Side-chain requirements of a nanobody designed against a bacterial acylphosphatase

The target is an acylphosphatase from Pseudomonadota, a small enzyme that hydrolyses acyl phosphates. The site considered here combines a helical face with the neighbouring β-strands.

Target sequence: MSRVTLHLVIHGRVQGVFFRESMRQQAVQLNIHGWTQNRDDGTVEAVIQGSAESVSKLLEWAQHGPPLAKVTRIDQDAASGDWLTFEIRPSSA

Starting nanobody (VHH) sequence: QVQLQESGGGLVQPGGSLRLSCAASGYDFEVYPMNWVRQAPGEGREWVSGITASGSRTYYADSVKGRFTIARDNVKNTLYLLMDSLKSDDTAVYYCARSKTTLFRLGALGYWGQGTQVTVSS

Co-folded model of the target and the binder:
Amino acid sequence: MSRVTLHLVIHGRVQGVFFRESMRQQAVQLNIHGWTQNRDDGTVEAVIQGSAESVSKLLEWAQHGPPLAKVTRIDQDAASGDWLTFEIRPSSA
Amino acid sequence: QVQLQESGGGLVQPGGSLRLSCAASGYDFEVYPMNWVRQAPGEGREWVSGITASGSRTYYADSVKGRFTIARDNVKNTLYLLMDSLKSDDTAVYYCARSKTTLFRLGALGYWGQGTQVTVSS
């Protein structure tokens, strides 16, 4: 099985609630690589790459996020690329 | 590249059962939620049922709850709809559809199959 790569846009009350760092912690535990960042429109954007099993577990976590988050919708689509770590990127402007 | 192919439709008497299948290819089936939608003659499309990527949660329209069961096999990349206690108003073309989002409703669906006809008549 090849690795799965997804692009995510996470909607809701998701900024300022420790979402990106919580996602990084989950990704490290699941051996998922990629990145996450806040967008100017109030969403959290991410690319997640790993085994299908790990990606699914991260997606299940992301539907709820950390305790202060209120996730309303996650948009997902296929993506490509290769990542060796999981980073928190600077906010896109 | 996303391909969804439904099968298993046919003619059945009221009270009967059918099992629909949807073979998926061209994408990583196991990381997307999946859905069944139907369209009766002369009607708009109606969302029927949905299932999470892992299969851990299932959802049903009120019109089919208790009679239909959605399932998936992530090894075989196949979605199923088990239809029991069929009624004449279940007559429709049934489509499988891949979700674009984590919501389970018509507006959240992106890719559709060709459909399989189910006809319930006495």

Residues are numbered sequentially along each chain, without an antibody numbering scheme. The target's helical face presents A52, E53, V55, S56, L59, E60 and Q63, while its strands contribute V4, L6 and T72 to A78. All structures and effects described here come from computational prediction, and none is measured.

In the starting design, binder residues D28, E30, V31 and Y32 of the first complementarity-determining region (CDR1) lie against target V4, L6, A52, Q76 and A78. Binder K100 to L103 of CDR3 run along the target strand from R73 to Q76. Each variant is made from the best design so far, initially this one, and compared with it.

1. K100R changes a CDR3 lysine whose backbone hydrogen-bonds to the backbone of target Q76. The predicted stability of the complex is essentially unchanged, and the starting design is retained. Arginine makes the same bond, as might be expected of an interaction that does not involve the side chain, although binder V31 loses contact with target V4.

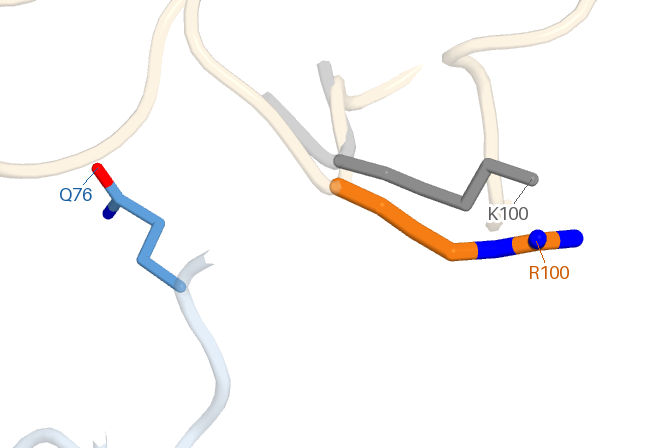
K100R beside target Q76, with the old side chain in gray, the new one in orange and the target in blue. The close-ups each come from a single predicted structure, whose polar contacts are dashed; a bond that most other predictions lack is treated as absent in the text.

2. T101A shortens a CDR3 threonine that rests against target R73. The change is predicted to destabilize the complex. No reliable binding pose emerges, so it is unclear whether the missing hydroxyl or the reduced packing surface is responsible.

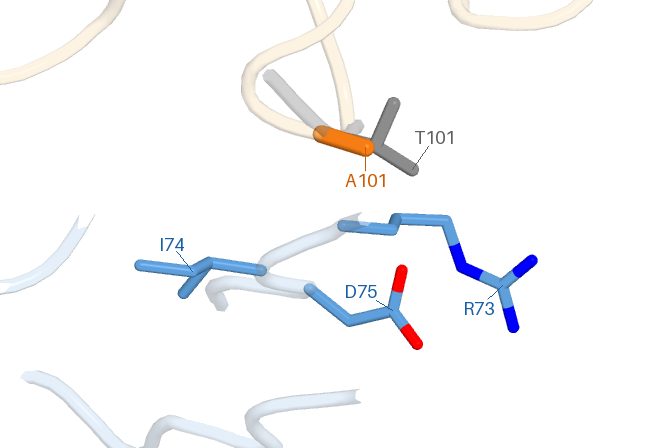
T101A with target R73, I74 and D75.

3. E30R/A53L/K100R alters all three loops. Beforehand, binder E30 touches target A52, binder A53 in CDR2 has no consistent partner, and binder K100 pairs with the backbone of target Q76. Together the changes are predicted to stabilize the complex greatly, and all are carried forward. L53 now lies against target S56, L59 and E60, R30 only grazes target A52, E53 and S56, and R100 keeps the backbone bond. New packing on the helix is a plausible cause, but this variant cannot apportion the gain.

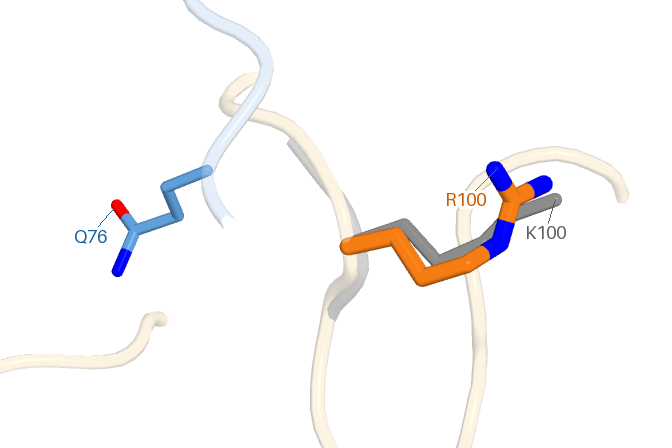
The K100R change beside target Q76.

4. T102Q replaces a CDR3 threonine that contacts target Q63 and I74 and hydrogen-bonds to the I74 backbone through both its main chain and its side chain. A large destabilization is predicted. Glutamine still touches both residues and forms hydrogen bonds to target Q63 and Q76, but the bonds to I74 disappear. The new polar contacts apparently cannot substitute for close pairing with the strand.

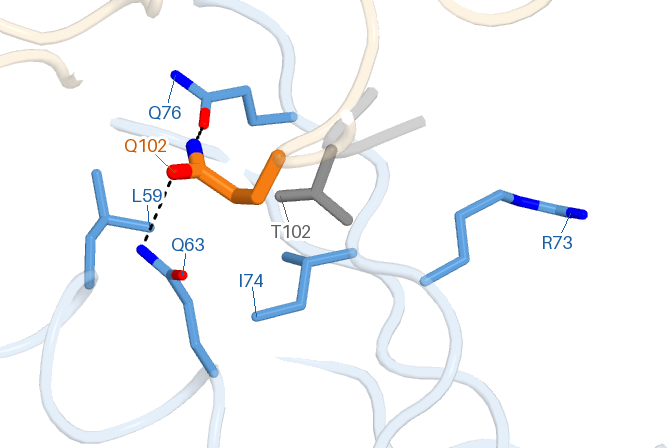
T102Q among target L59, Q63, R73, I74 and Q76.

5. V31Y puts an aromatic ring in place of a CDR1 valine that sits against target L6, V55 and S56, with its backbone bonded to target Q76. This is predicted to destabilize the complex severely. The binder can no longer be placed with confidence, possibly because tyrosine is too large for the space between helix and strand.

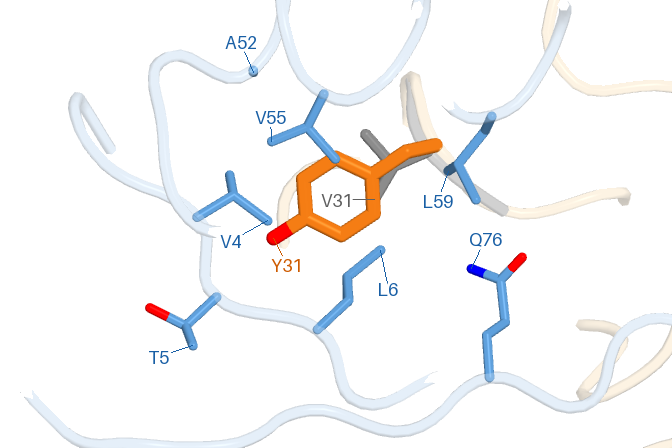
V31Y laid onto the earlier design's pose, near target V4, L6, A52, V55, L59 and Q76.

6. L53R introduces a charge where the CDR2 leucine covers target S56, L59 and E60. The modelled complex is strongly destabilized. Arginine touches target L59 and bonds to its backbone, but forms no salt bridge with E60, and binder S54 loses its hydrogen bond to that glutamate. Despite the nearby acid, this patch seems better served by nonpolar packing.

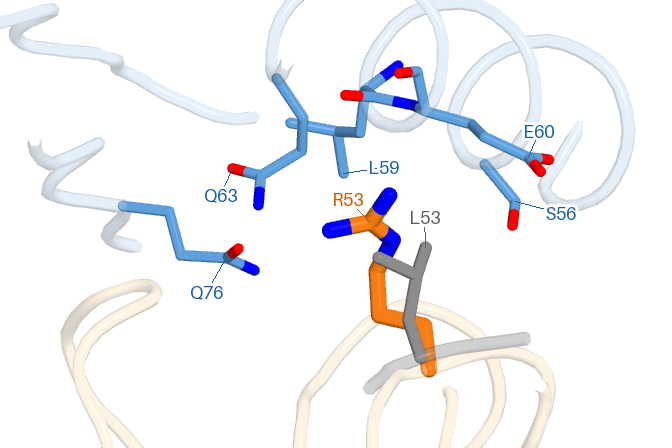
L53R with target S56, L59, E60, Q63 and Q76.

7. V31T exchanges a methyl group for a hydroxyl in the valine that contacts target L6, V55 and S56. The prediction is a destabilized complex. Threonine preserves the backbone bond to target Q76 but loses the packing. Because the two side chains are nearly the same shape, polarity is the likely problem on this largely hydrophobic surface.

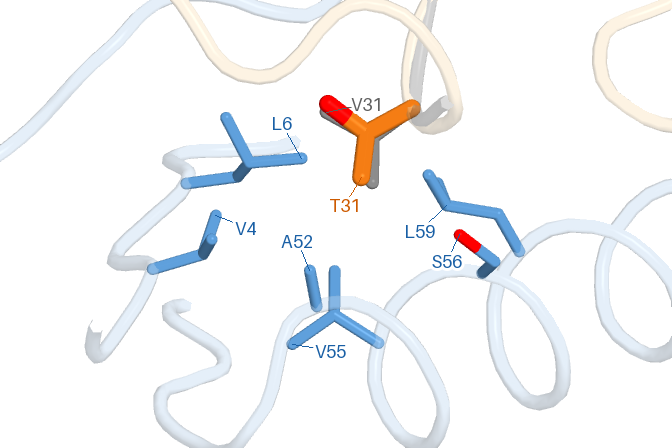
V31T among target V4, L6, A52, V55, S56 and L59.

8. D28E lengthens an acidic CDR1 residue that touches target V4. The change is predicted to stabilize the complex and becomes part of the best design so far. Glutamate keeps the V4 contact and also reaches target A52. Since the charge is the same, the benefit probably comes from the reach of the extra methylene.

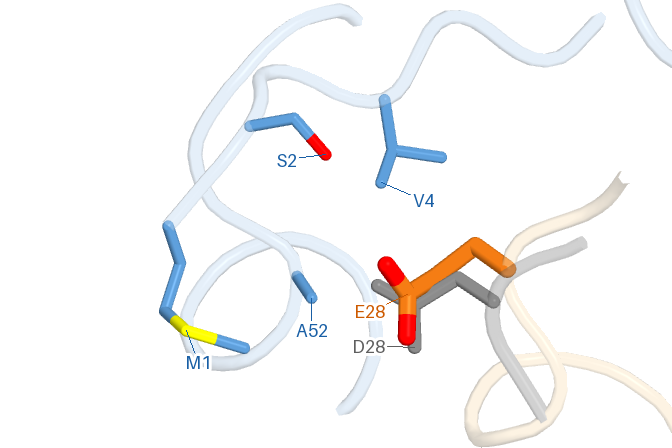
D28E with target M1, S2, V4 and A52.

9. L53A restores the original alanine in place of the leucine, which now rests on target S56 and L59. The reversal is predicted to destabilize the complex greatly. Alanine makes no lasting contact, and the bond between binder S54 and target E60 is lost again. This variant isolates the leucine's contribution and suggests that it supplies much of the gain in variant 3, perhaps partly by positioning its neighbour.

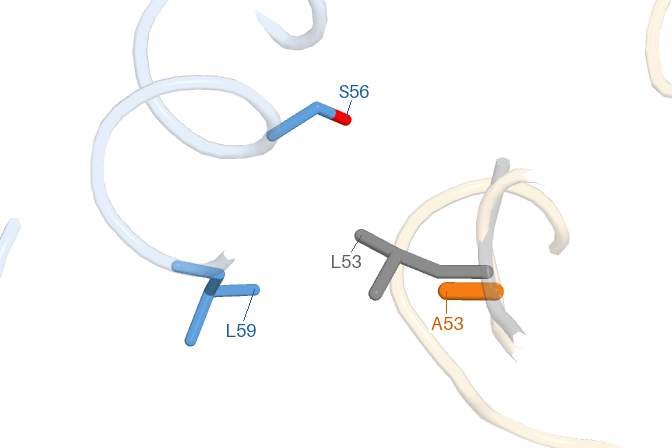
L53A beside target S56 and L59.

10. R30Y replaces the CDR1 arginine that lies against target A52 and E53. Strong destabilization is predicted. Tyrosine retains both contacts and adds target S56, while binder E28 loses its contact with A52. The ring may disturb the loop, or the positive charge near target E53 may be missed, but the contacts do not fully explain so large an effect.

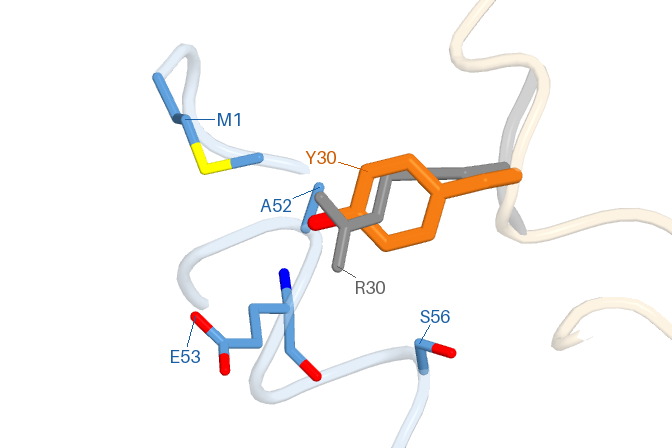
R30Y with target M1, A52, E53 and S56.

11. S54N changes the CDR2 serine that hydrogen-bonds to target E60. The computed effect is about neutral, and serine stays. Asparagine maintains the bond and adds some packing against E60, which suggests that either small polar residue can serve here.

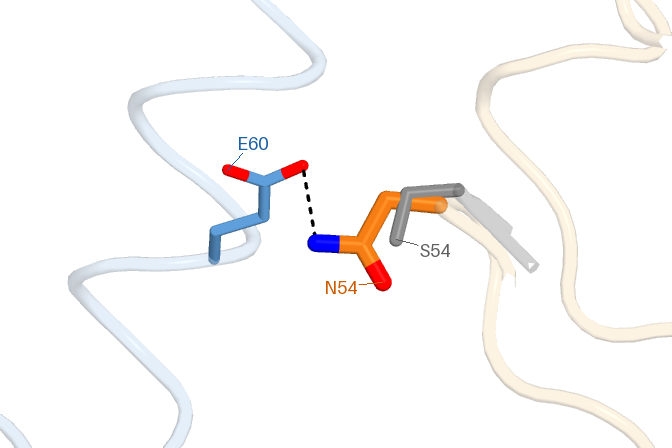
S54N beside target E60.

12. V31T/Y32D/P33H changes consecutive CDR1 residues. V31 contacts target L6 and S56 and bonds to Q76, Y32 rests on target L6 and Q76, and P33 just brushes Q76. The combination is predicted to destabilize the complex severely, and it yields no dependable pose. V31T is already unfavourable alone, and losing the aromatic ring may compound the damage, but the effects of Y32D and P33H cannot be separated.

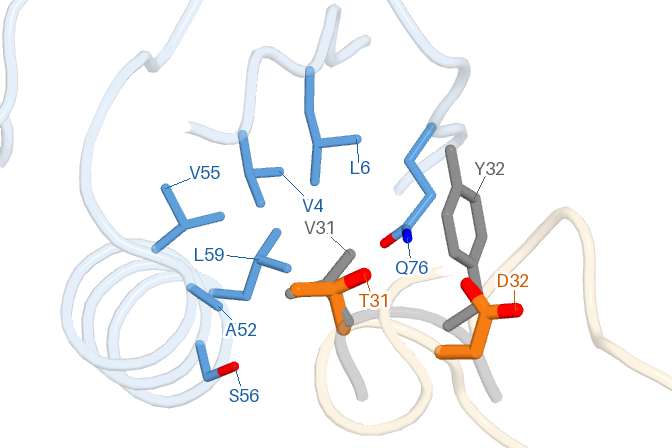
V31T and Y32D with target V4, L6, A52, V55, S56, L59 and Q76.

13. Y32Q/S54R/T102Y replaces a contact residue in each loop: the tyrosine on target L6 and Q76, the serine bonded to target E60, and the threonine that touches target Q63 and pairs with I74. The predicted result is a greatly destabilized complex. Its arrangement is uncertain, so although several anchoring points may fail together, no single change can be blamed.

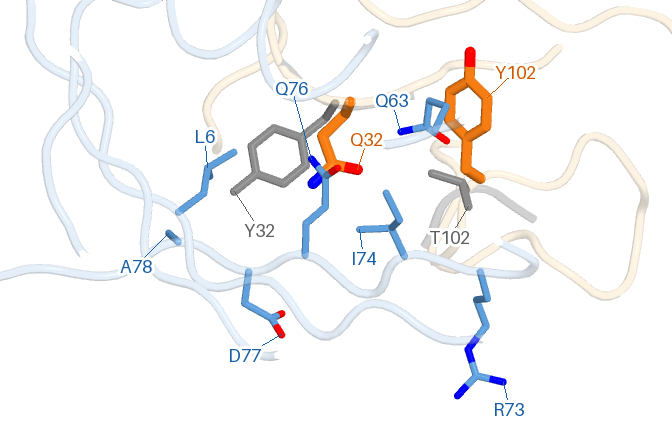
T102Y and Y32Q with target L6, Q63, R73, I74 and Q76 to A78.

14. Y32T substitutes a short polar side chain for the CDR1 ring that lies on target L6 and Q76. This is predicted to destabilize the complex strongly. Threonine only skims Q76 and no longer meets L6, and binder T102 stops packing against target I74. The ring therefore appears to supply packing of its own and may also help to seat CDR3.

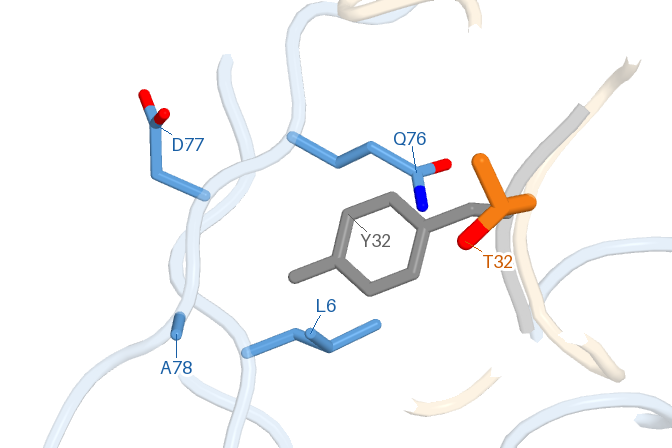
Y32T with target L6, Q76, D77 and A78.

15. T101W places a bulky indole where the CDR3 threonine contacts target R73 and D75. The complex is predicted to be severely destabilized, and no well-defined pose is found. Tryptophan may be too large to fit while the flanking binder residues remain paired with the target strand.

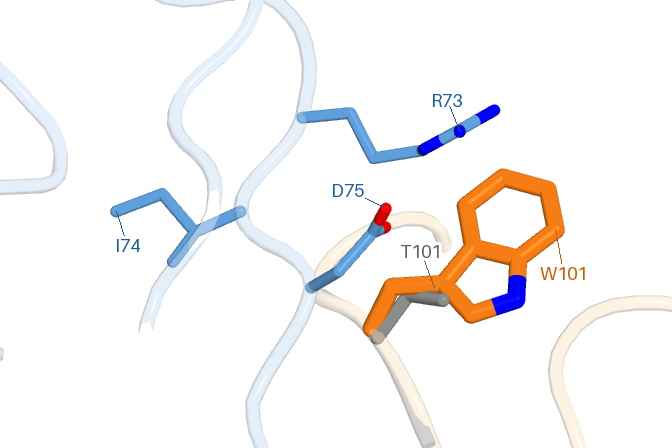
T101W beside target R73, I74 and D75.

16. T101R gives the same position, against target R73 and D75, a long cationic side chain. A large destabilization is again predicted. Arginine forms a salt bridge with D75, but it also lies against R73, bringing like charges together. Repulsion and added bulk probably outweigh the ion pair.

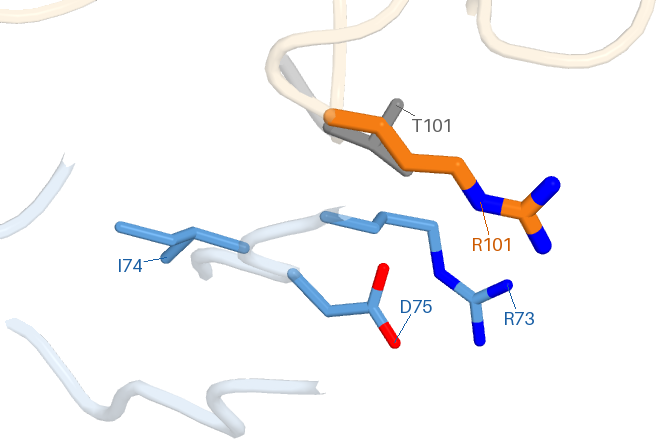
T101R beside target R73, I74 and D75.

17. T101S removes a methyl group from the threonine that touches target R73 and D75. The change is predicted to stabilize the complex and is carried forward. Serine keeps both contacts, while binder T102 loses its contact with target Q63, so the contacts alone do not explain the gain. Taken with the alanine, tryptophan and arginine variants, the result suggests a preference for a small side chain that retains a hydroxyl.

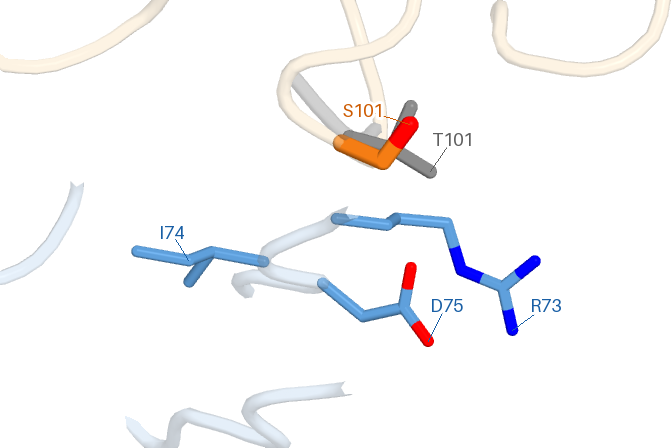
T101S beside target R73, I74 and D75.

18. Y32R replaces the CDR1 tyrosine, which in the best design so far contacts target L6 and Q76 and hydrogen-bonds to the backbone of target A78. The change is predicted to destabilize the complex greatly. Arginine touches Q76 and bonds to its backbone, and binder T102 regains target Q63, but the L6 and A78 interactions are lost. As with threonine, the likely deficit is the missing ring against L6.

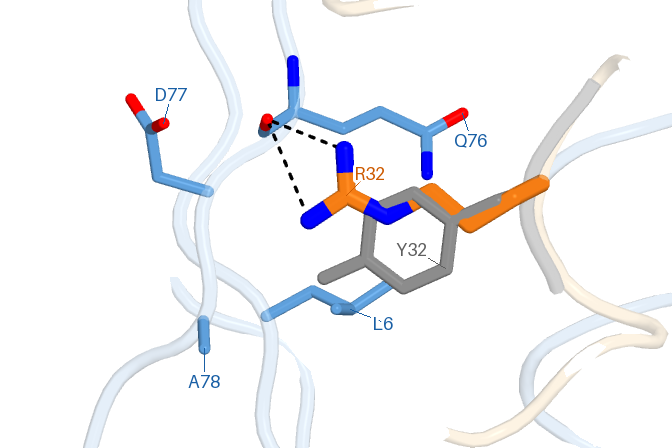
Y32R with target L6, Q76, D77 and A78.

19. V31K puts lysine in place of the CDR1 valine nestled against target L6, V55 and S56. The prediction is a severe destabilization, with no trustworthy pose from which to read contacts. Lysine is both longer than valine and costly to bury, so it plausibly combines the drawbacks inferred for tyrosine and threonine.

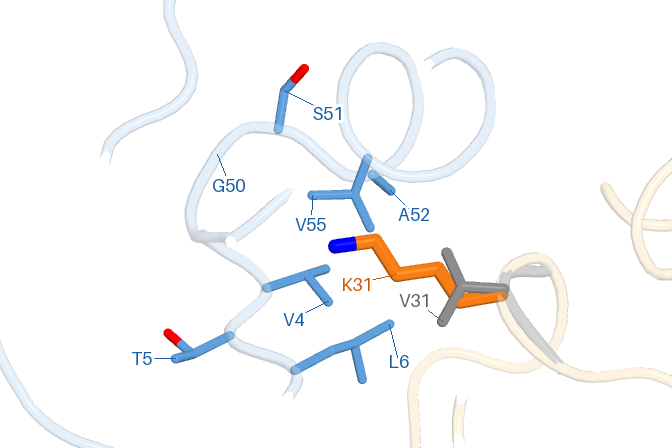
V31K laid onto the earlier design's pose, near target V4, T5, L6, A52 and V55.

The best design overall is variant 17, which carries D28E/E30R/A53L/K100R/T101S. It is predicted to form a far more stable complex than the starting design, and its interface is modelled with confidence.

Final nanobody sequence: QVQLQESGGGLVQPGGSLRLSCAASGYEFRVYPMNWVRQAPGEGREWVSGITLSGSRTYYADSVKGRFTIARDNVKNTLYLLMDSLKSDDTAVYYCARSRSTLFRLGALGYWGQGTQVTVSS

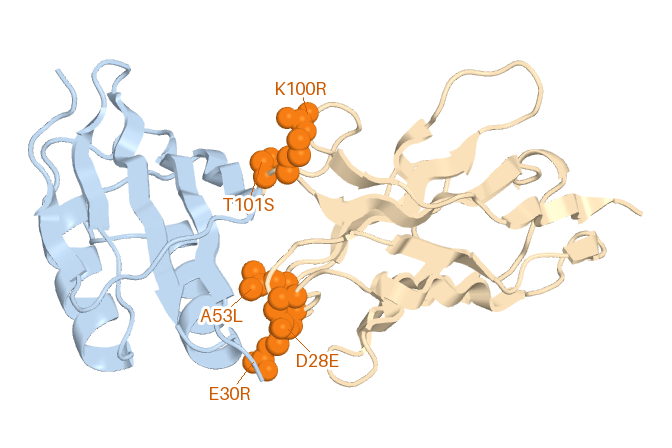
The whole final complex, with the target in pale blue, the binder in pale orange and the side chains that differ from the start as orange spheres.

The predictions favour a binder that combines closely fitted nonpolar packing with backbone pairing along the target strand. In CDR1, they favour a compact hydrophobic valine at position 31, against target L6, V55 and S56, and a tyrosine at 32 that covers target L6 and Q76 and bonds to the A78 backbone. Glutamate is preferred to aspartate at binder position 28, where it spans target V4 and A52. Arginine is preferred to tyrosine at 30, although its advantage over the original glutamate is not tested alone. In CDR2, leucine at 53 provides important packing on target S56 and L59, while position 54 accepts serine or asparagine.

In CDR3, binder positions 100 and 102 pair with the backbone of target Q76 and I74, respectively. Lysine and arginine serve about equally at 100, threonine is much preferred to glutamine at 102, and serine is the best residue tried at 101, beside target R73 and D75. The predictions argue against bulky or polar residues at binder position 31, loss of the ring at 32, alanine or arginine at 53, and large side chains or loss of the hydroxyl at 101. They also disfavour a new hydrogen bond or salt bridge that comes at the cost of existing packing or backbone pairing, or that brings like charges together.